Mutating a minibinder against Gloeobacter violaceus glr3835

The binder covers a largely helical surface of the UPF0235 protein glr3835 from Gloeobacter violaceus, where alanine, leucine and phenylalanine side chains lie alongside loops and charged residues.

Target sequence: MRSPLPPMPDPEAFPPGAVSVDAGGITLTVWAQPRASCSEVVGWQQNAFKVRLAAPPVEGKANAECVALIAAFFGVPRRQVSLVQGQQGRHKKIRIEAPADLLLVALQKLS

The binder has 64 residues in three helices and starts as: SKEEEELRKYARELAQILINYYRDKGELSKAVKLALKLDEYEEKGMMEIFKRILEEELKKVLSQ

In silico complex, binder last:
């Protein structure tokens, strides 16, 4: 018998307003810091999923990198990840279309 | 064409395998660079070339 899986995380276990769950996936509040040395996930900061992006904030390059980073983090195809709010700002809403329980487990492993 | 659709599907599948491999090794920045290159090559209509690049990288990874 495989070791038991941890309980699925409650969305309320994440910072307020950071994770919204629905039948088709989650919407994640992301705080994106451009002009970093490399793409990386920082973790939870100020009620958002903080990431650093290598791209400058020009012509959607930072947005494209942000979407690619989120997709890679969750291990889902890029077509399943979209920027739904915050195209012009550092605080973005990113939708990930995948089984929510799998996505929440991936977020739990971050800590 | 059907052949072009199959090429794109195959190249995306190869890319996803490598992206997941790099993520699992803790090389997320490399996974992101690969994902952005896929977009660039697809936009430029150079997917046959990118497929070959992906196949070479996959051989390198699997030979370890």
């Amino acid at each position: 018998m495989r070791s038991p899986l941890p309980p699925m995380p409650d969305p309320e276990a994440f910072p307020p307003g950071a994770v919204s769950v629905d039948a088709g996936g989650i919407t994640l509040t992301v705080w994106a810091q451009p002009r970093a040395s490399c793409s990386e996930v920082v973790g939870w900061q100020q009620n958002a999923f903080k990431v650093r992006l290598a791209a400058p904030p020009v012509e959607g390059k930072a947005n494209a990198e942000c979407v690619a980073l989120i997709a890679a983090f969750f291990g889902v195809p890029r077509r399943q990840v979209s920027l739904v709010q915050g195209q012009q700002g550092r605080h973005k809403k990113i939708r990930i279309e995948a089984p929510a329980d799998l996505l929440l487990v991936a977020l739990q492993k971050l800590s | 064409s059907k052949e072009e659709e199959e090429l794109r599907k195959y190249a995306r599948e190869l890319a996803q395998i490598l992206i997941n491999y790099y993520r699992d090794k803790g090389e997320l920045s490399k996974a992101v660079k690969l994902a952005l290159k896929l977009d660039e090559y697809e936009e430029k209509g150079m997917m046959e070339i990118f497929k070959r690049i992906l196949e070479e990288e996959l051989k390198k990874v699997l030979s370890q």

Each variant is made from the best design so far, called the baseline, and compared with it. All structures, and every gain, loss or tie in binding, are computed estimates rather than measurements.

(1) Q: Which way does predicted affinity move with K9A, M46K and I53F? A: It stays about level, and the baseline stands. None of these binder positions is in steady contact with the target before or after.

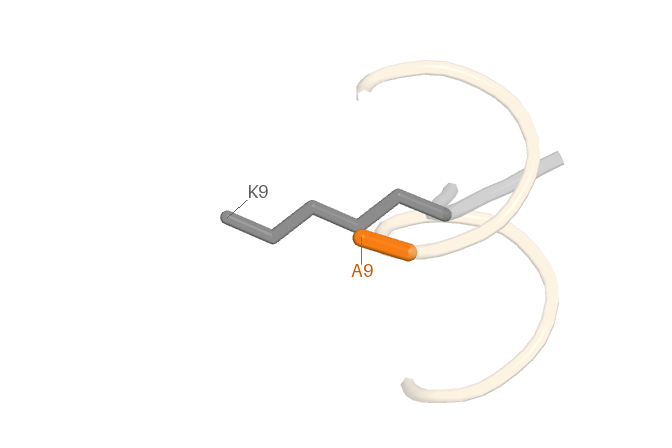
The K9A site, with the old side chain gray and the new one orange; target residues, blue in close-ups, are too distant to appear. Dashes in these pictures mark polar contacts in a single prediction; the description keeps to bonds found in a majority of the models.

(2) Q: Does modelled binding rise after E6A, S29A and L58Y? A: No, it falls, and the mutations are dropped. Binder residue 29 only grazes target Cys38 and Ser39 either way, and positions 6 and 58 make no steady contact. Binder Arg23 loses its hydrogen bond to the target's Phe74 backbone, so the cost may be indirect.

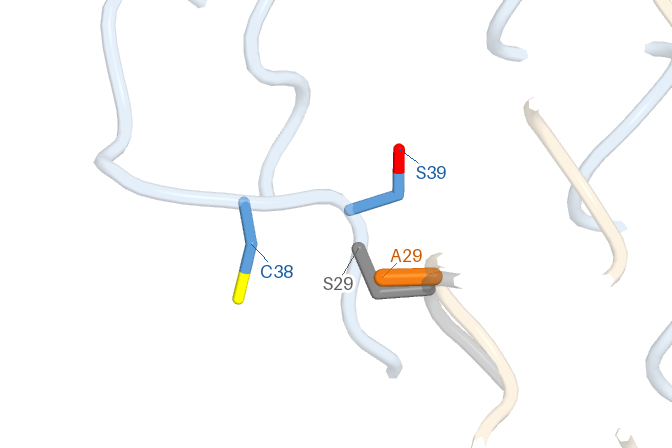
S29A beside target Cys38 and Ser39.

(3) Q: What is the expected outcome of R12I, V32Y and L36N? A: Binding is likely much impaired, and the variant is discarded. In the baseline, binder Val32 rests against target Ser39, Ala68 and Leu69, and binder Leu36 against target Ala64, Glu65 and Ala68. The variant cannot be placed reliably. A bulky tyrosine or polar asparagine may spoil this close, largely nonpolar fit, though no mutation is isolated.

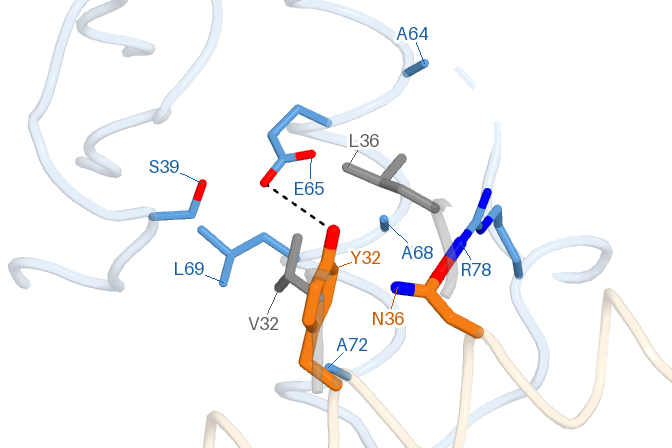
V32Y and L36N with target Ser39, Ala64, Glu65, Ala68 and Leu69.

(4) Q: Is the L18I variant predicted to bind more tightly or more loosely? A: Slightly more tightly, and it becomes the baseline. Neither side chain at this helix 1 position steadily touches the target, so contacts do not explain the gain.

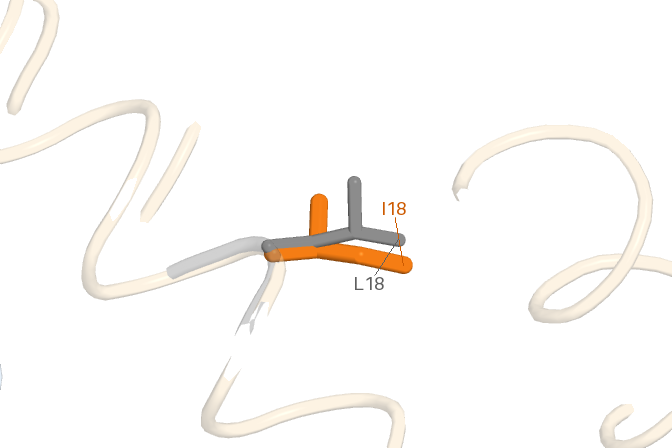
L18I, with no target residue in range.

(5) Q: Are E5R, M47L and S63A together an improvement or a regression? A: A slight improvement in computed binding, and all are carried forward. These positions in binder helices 1 and 3 stay out of steady contact with the target, leaving the cause unclear.

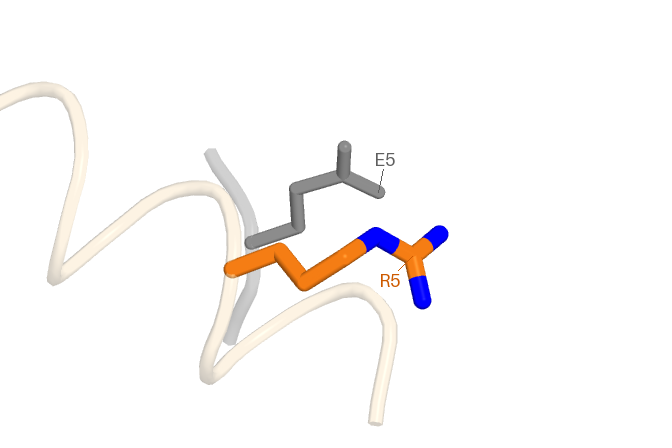
E5R, with no target residue nearby.

(6) Q: How is binding best characterised after L28F, V32I and A35D? A: As greatly impaired in the prediction, so the baseline stays. On binder helix 2, Phe28 keeps leucine's contacts with target Leu69, Ala72 and Phe73, while Ile32 trades target Ser39 for Glu65. Binder Asp35 gains a salt bridge to target Arg78. However, binder Ile19 leaves target Ala72, and binder Arg23 loses its hydrogen bonds to the target backbone at Ala72 and Phe73. The larger side chains may lever helix 1 away.

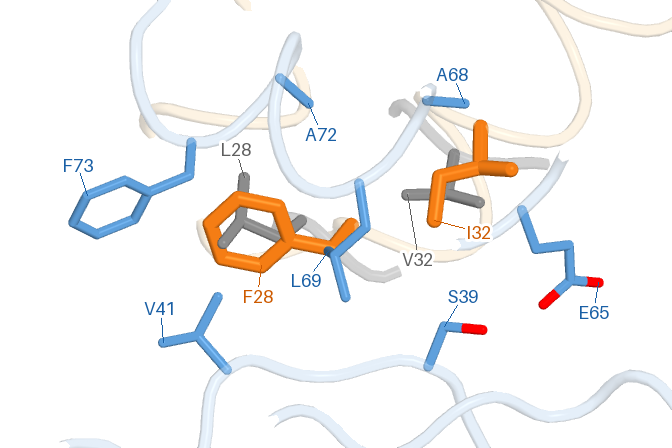
L28F and V32I with target Ser39, Glu65, Ala68, Leu69, Ala72 and Phe73.

(7) Q: Where does predicted affinity go with S29A alone? A: Essentially nowhere, and the mutation is not kept. Alanine on binder helix 2 brushes target Cys38 and Ser39 just as serine does, suggesting that the hydroxyl adds little.

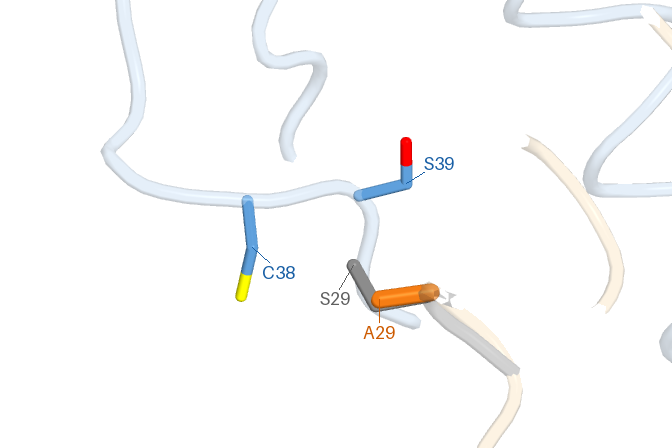
S29A near target Cys38 and Ser39.

(8) Q: Does modelled binding rise after K2R, S29A and F50M? A: Yes, it rises, giving a new baseline. Binder Ala29 now settles against target Cys38, while positions 2 and 50 make no steady contact. Binder Arg12 gains packing against target Arg79, despite their like charges, as does binder Asp39 against target Arg78. Binder Arg23 loses contact with target Gly75 and the Ala72 backbone. Since S29A alone is neutral, the gain seems to need at least one of its companions.

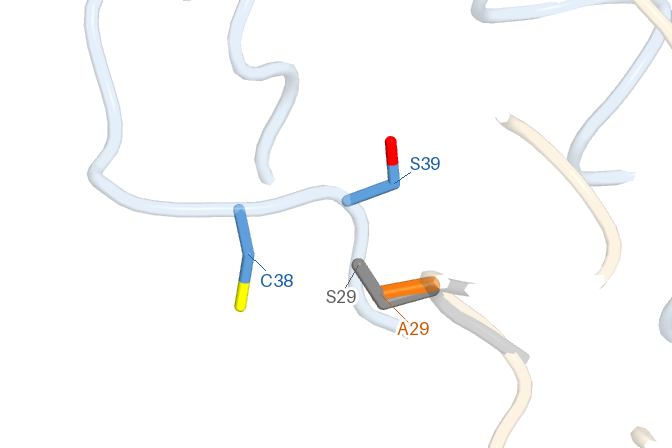
S29A with target Cys38 and Ser39.

(9) Q: What is expected of R12H, M46K and V61I? A: Binding is likely comparable, so none is retained. Binder His12 replaces arginine's like-charge pairing with a hydrogen bond to target Arg79, and positions 46 and 61 remain off the interface. Binder Gln16 gains contact with target Val76, but binder Ala29 loses its packing against target Cys38, so the effects may cancel.

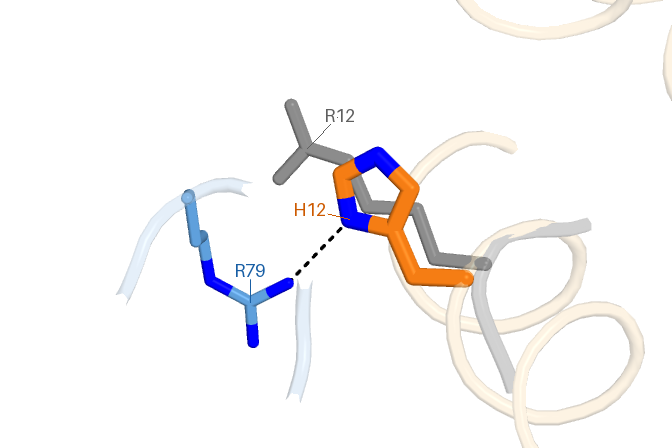
R12H beside target Arg79.

(10) Q: Could you say whether A29S, L47M and A63S tighten or loosen binding? A: Neither; the variant is predicted to bind about as well, and the baseline holds. Binder Ser29 again only skims target Cys38 and Ser39, and positions 47 and 63 have no steady partner. All three undo accepted mutations, which suggests that those are not essential.

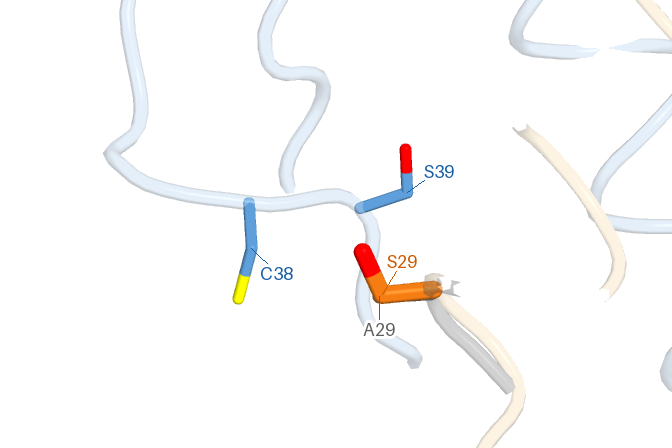
A29S beside target Cys38 and Ser39.

(11) Q: Is E6A an improvement or a regression? A: Neither; computed binding is on par, and binder Glu6 stays. Neither side chain at this helix 1 position engages the target. With S29A also neutral alone, suspicion for the loss in variant 2 falls on L58Y, although the baselines differ.

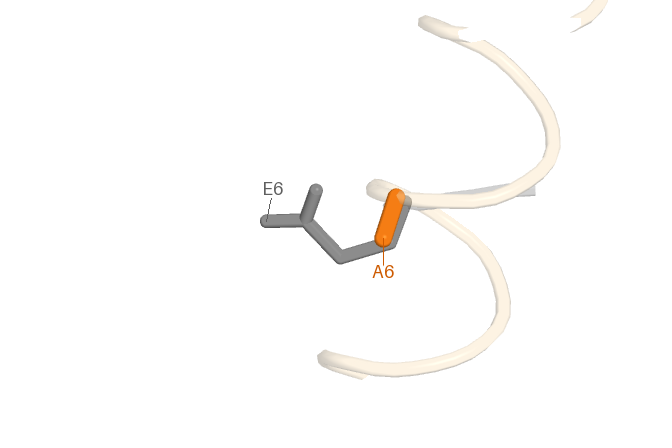
E6A, with no target residue in range.

(12) Q: How would you characterise Q16V, R23S and L28V? A: Predicted binding is severely impaired, and the set is rejected. In the baseline, binder Gln16 lightly touches the target loop from Gly75 to Pro77, binder Arg23 lies against target Phe73, and binder Leu28 meets target Val41, Leu69 and Ala72. No dependable arrangement emerges for the variant, perhaps because the shorter side chains cannot reach this hydrophobic patch.

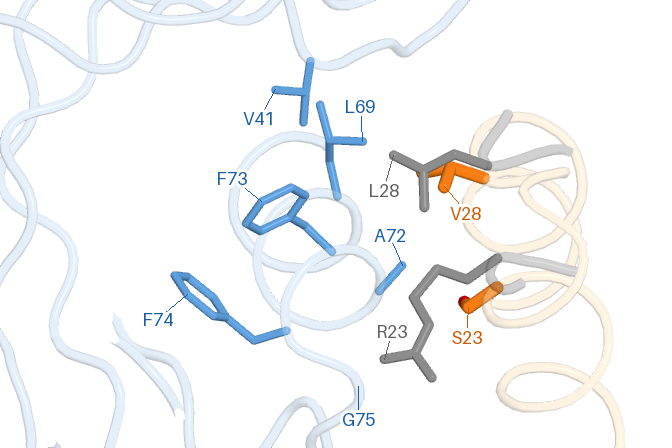
L28V and R23S with target Val41, Leu69, Ala72, Phe73, Phe74 and Gly75.

(13) Q: Which way does predicted affinity move with L28Y, V32L and A35W? A: Sharply downward, leaving the baseline in place. The original helix 2 residues lie over target Ala68, Leu69 and their neighbours, whereas the variant's position is uncertain. Every replacement is larger, so crowding is a plausible cause.

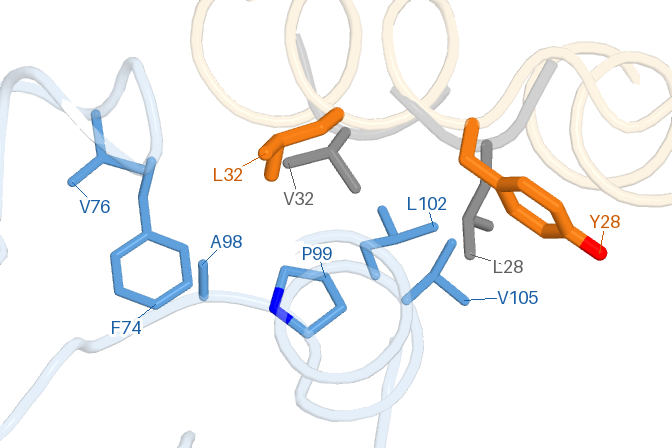
V32L and L28Y, with the baseline binder overlaid on the variant's pose, near target Phe74, Val76, Ala98, Pro99, Leu102 and Val105.

(14) Q: Does modelled binding rise after R5E, E6A and I53F? A: No, it falls slightly, and none is kept. These positions have no steady target contact either way. Elsewhere, binder helix 1 gains hydrogen bonds to the target backbone, while helix 2 loses packing against target Cys38, Ala68 and Arg78. Together with variant 5, this hints that arginine is preferable at binder position 5, but no variant isolates it.

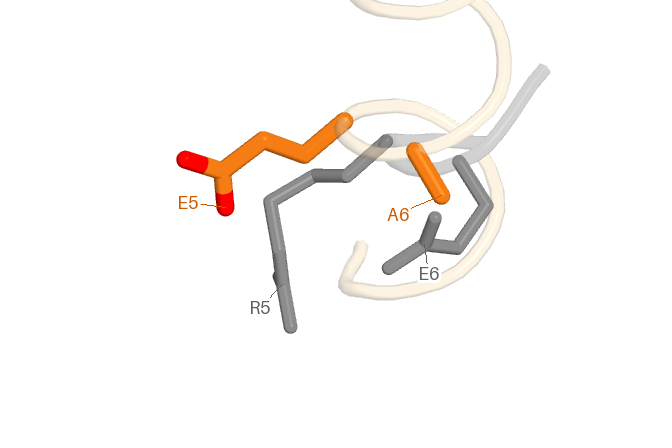
R5E and E6A, with no target residue nearby.

(15) Q: What is the expected outcome of K9A alone? A: Binding is likely comparable, and binder Lys9 remains. As in variant 1, neither side chain holds on to the target.

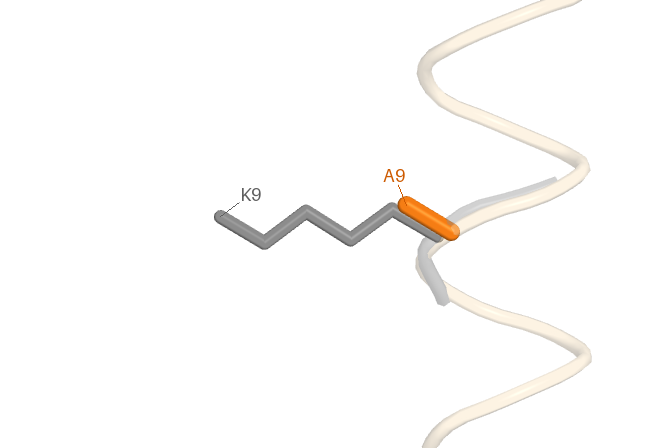
K9A, with no target residue in range.

(16) Q: Do R12Q, L28I and D39E make predicted binding tighter or looser? A: Neither, and the baseline is unchanged. Binder Gln12 removes the like charge near target Arg79 but scarcely reaches it. Binder Ile28 keeps target Leu69 and Ala72 while exchanging Val41 for Phe73, and binder Glu39 preserves the salt bridge to target Arg78. Conserved chemistry at positions 28 and 39 probably explains the tolerance.

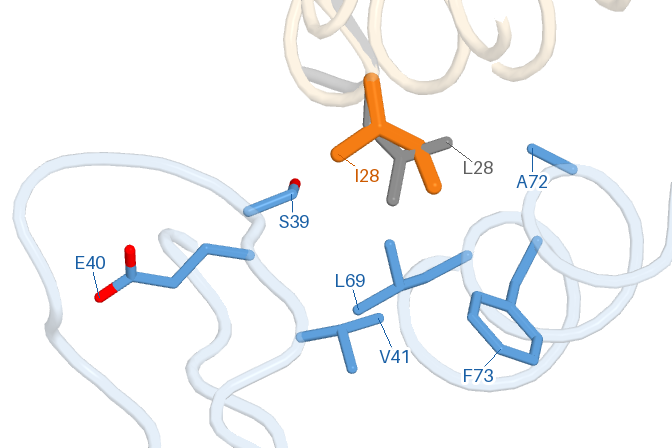
L28I with target Val41, Leu69, Ala72 and Phe73.

(17) Q: Is A35W alone an improvement or a regression? A: A large regression in computed binding, so alanine stays. Binder Ala35 only just touches target Ala68, yet tryptophan leaves no trustworthy model of the complex. That light contact probably marks a gap too narrow for a large ring. This mutation could by itself account for variant 13.

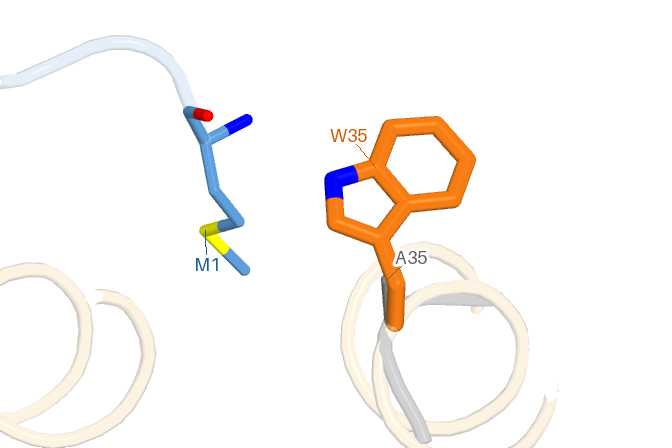
A35W, with the baseline binder overlaid on the variant's pose, near target Met1.

The best design is variant 8, which carries K2R, E5R, L18I, S29A, M47L, F50M and S63A. It is predicted to bind far better than the start, with a confidently modelled interface.

Final sequence: SREERELRKYARELAQIIINYYRDKGELAKAVKLALKLDEYEEKGMLEIMKRILEEELKKVLAQ

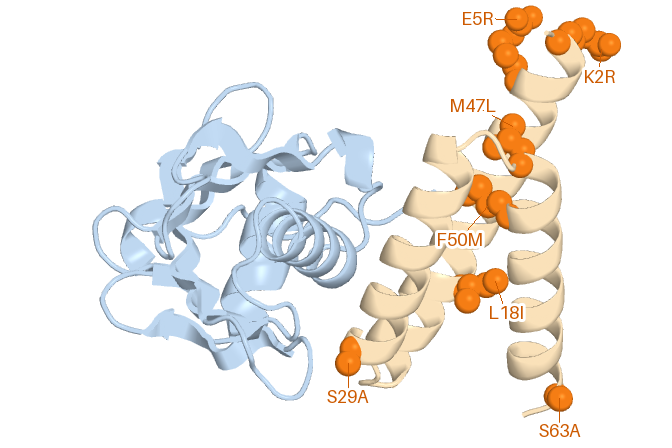
The final complex, with the target pale blue, the binder pale orange and side chains that differ from the start as orange spheres.

What does this target want from a binder? The predictions favor moderately sized aliphatic side chains on binder helix 2: Leu28 against target Val41, Leu69 and Ala72, Val32 against target Ser39, Ala68 and Leu69, and Leu36 against target Ala64, Glu65 and Ala68. They also favor alanine at binder position 35 and accept either acidic residue at 39, facing target Arg78. On binder helix 1, hydrophobic Ile19 covers target Ala72 and the long Arg23 reaches target Phe73.

Binder position 29 accepts serine or alanine, and variants that remove the charge at 12 show no predicted gain. The accepted mutations lie mostly outside the interface, where contacts do not explain their benefit. The predictions argue against bulk at binder position 35, and against combinations that enlarge 28, 32 and 35, shorten 23 and 28, or pair an aromatic residue at 32 with a polar one at 36.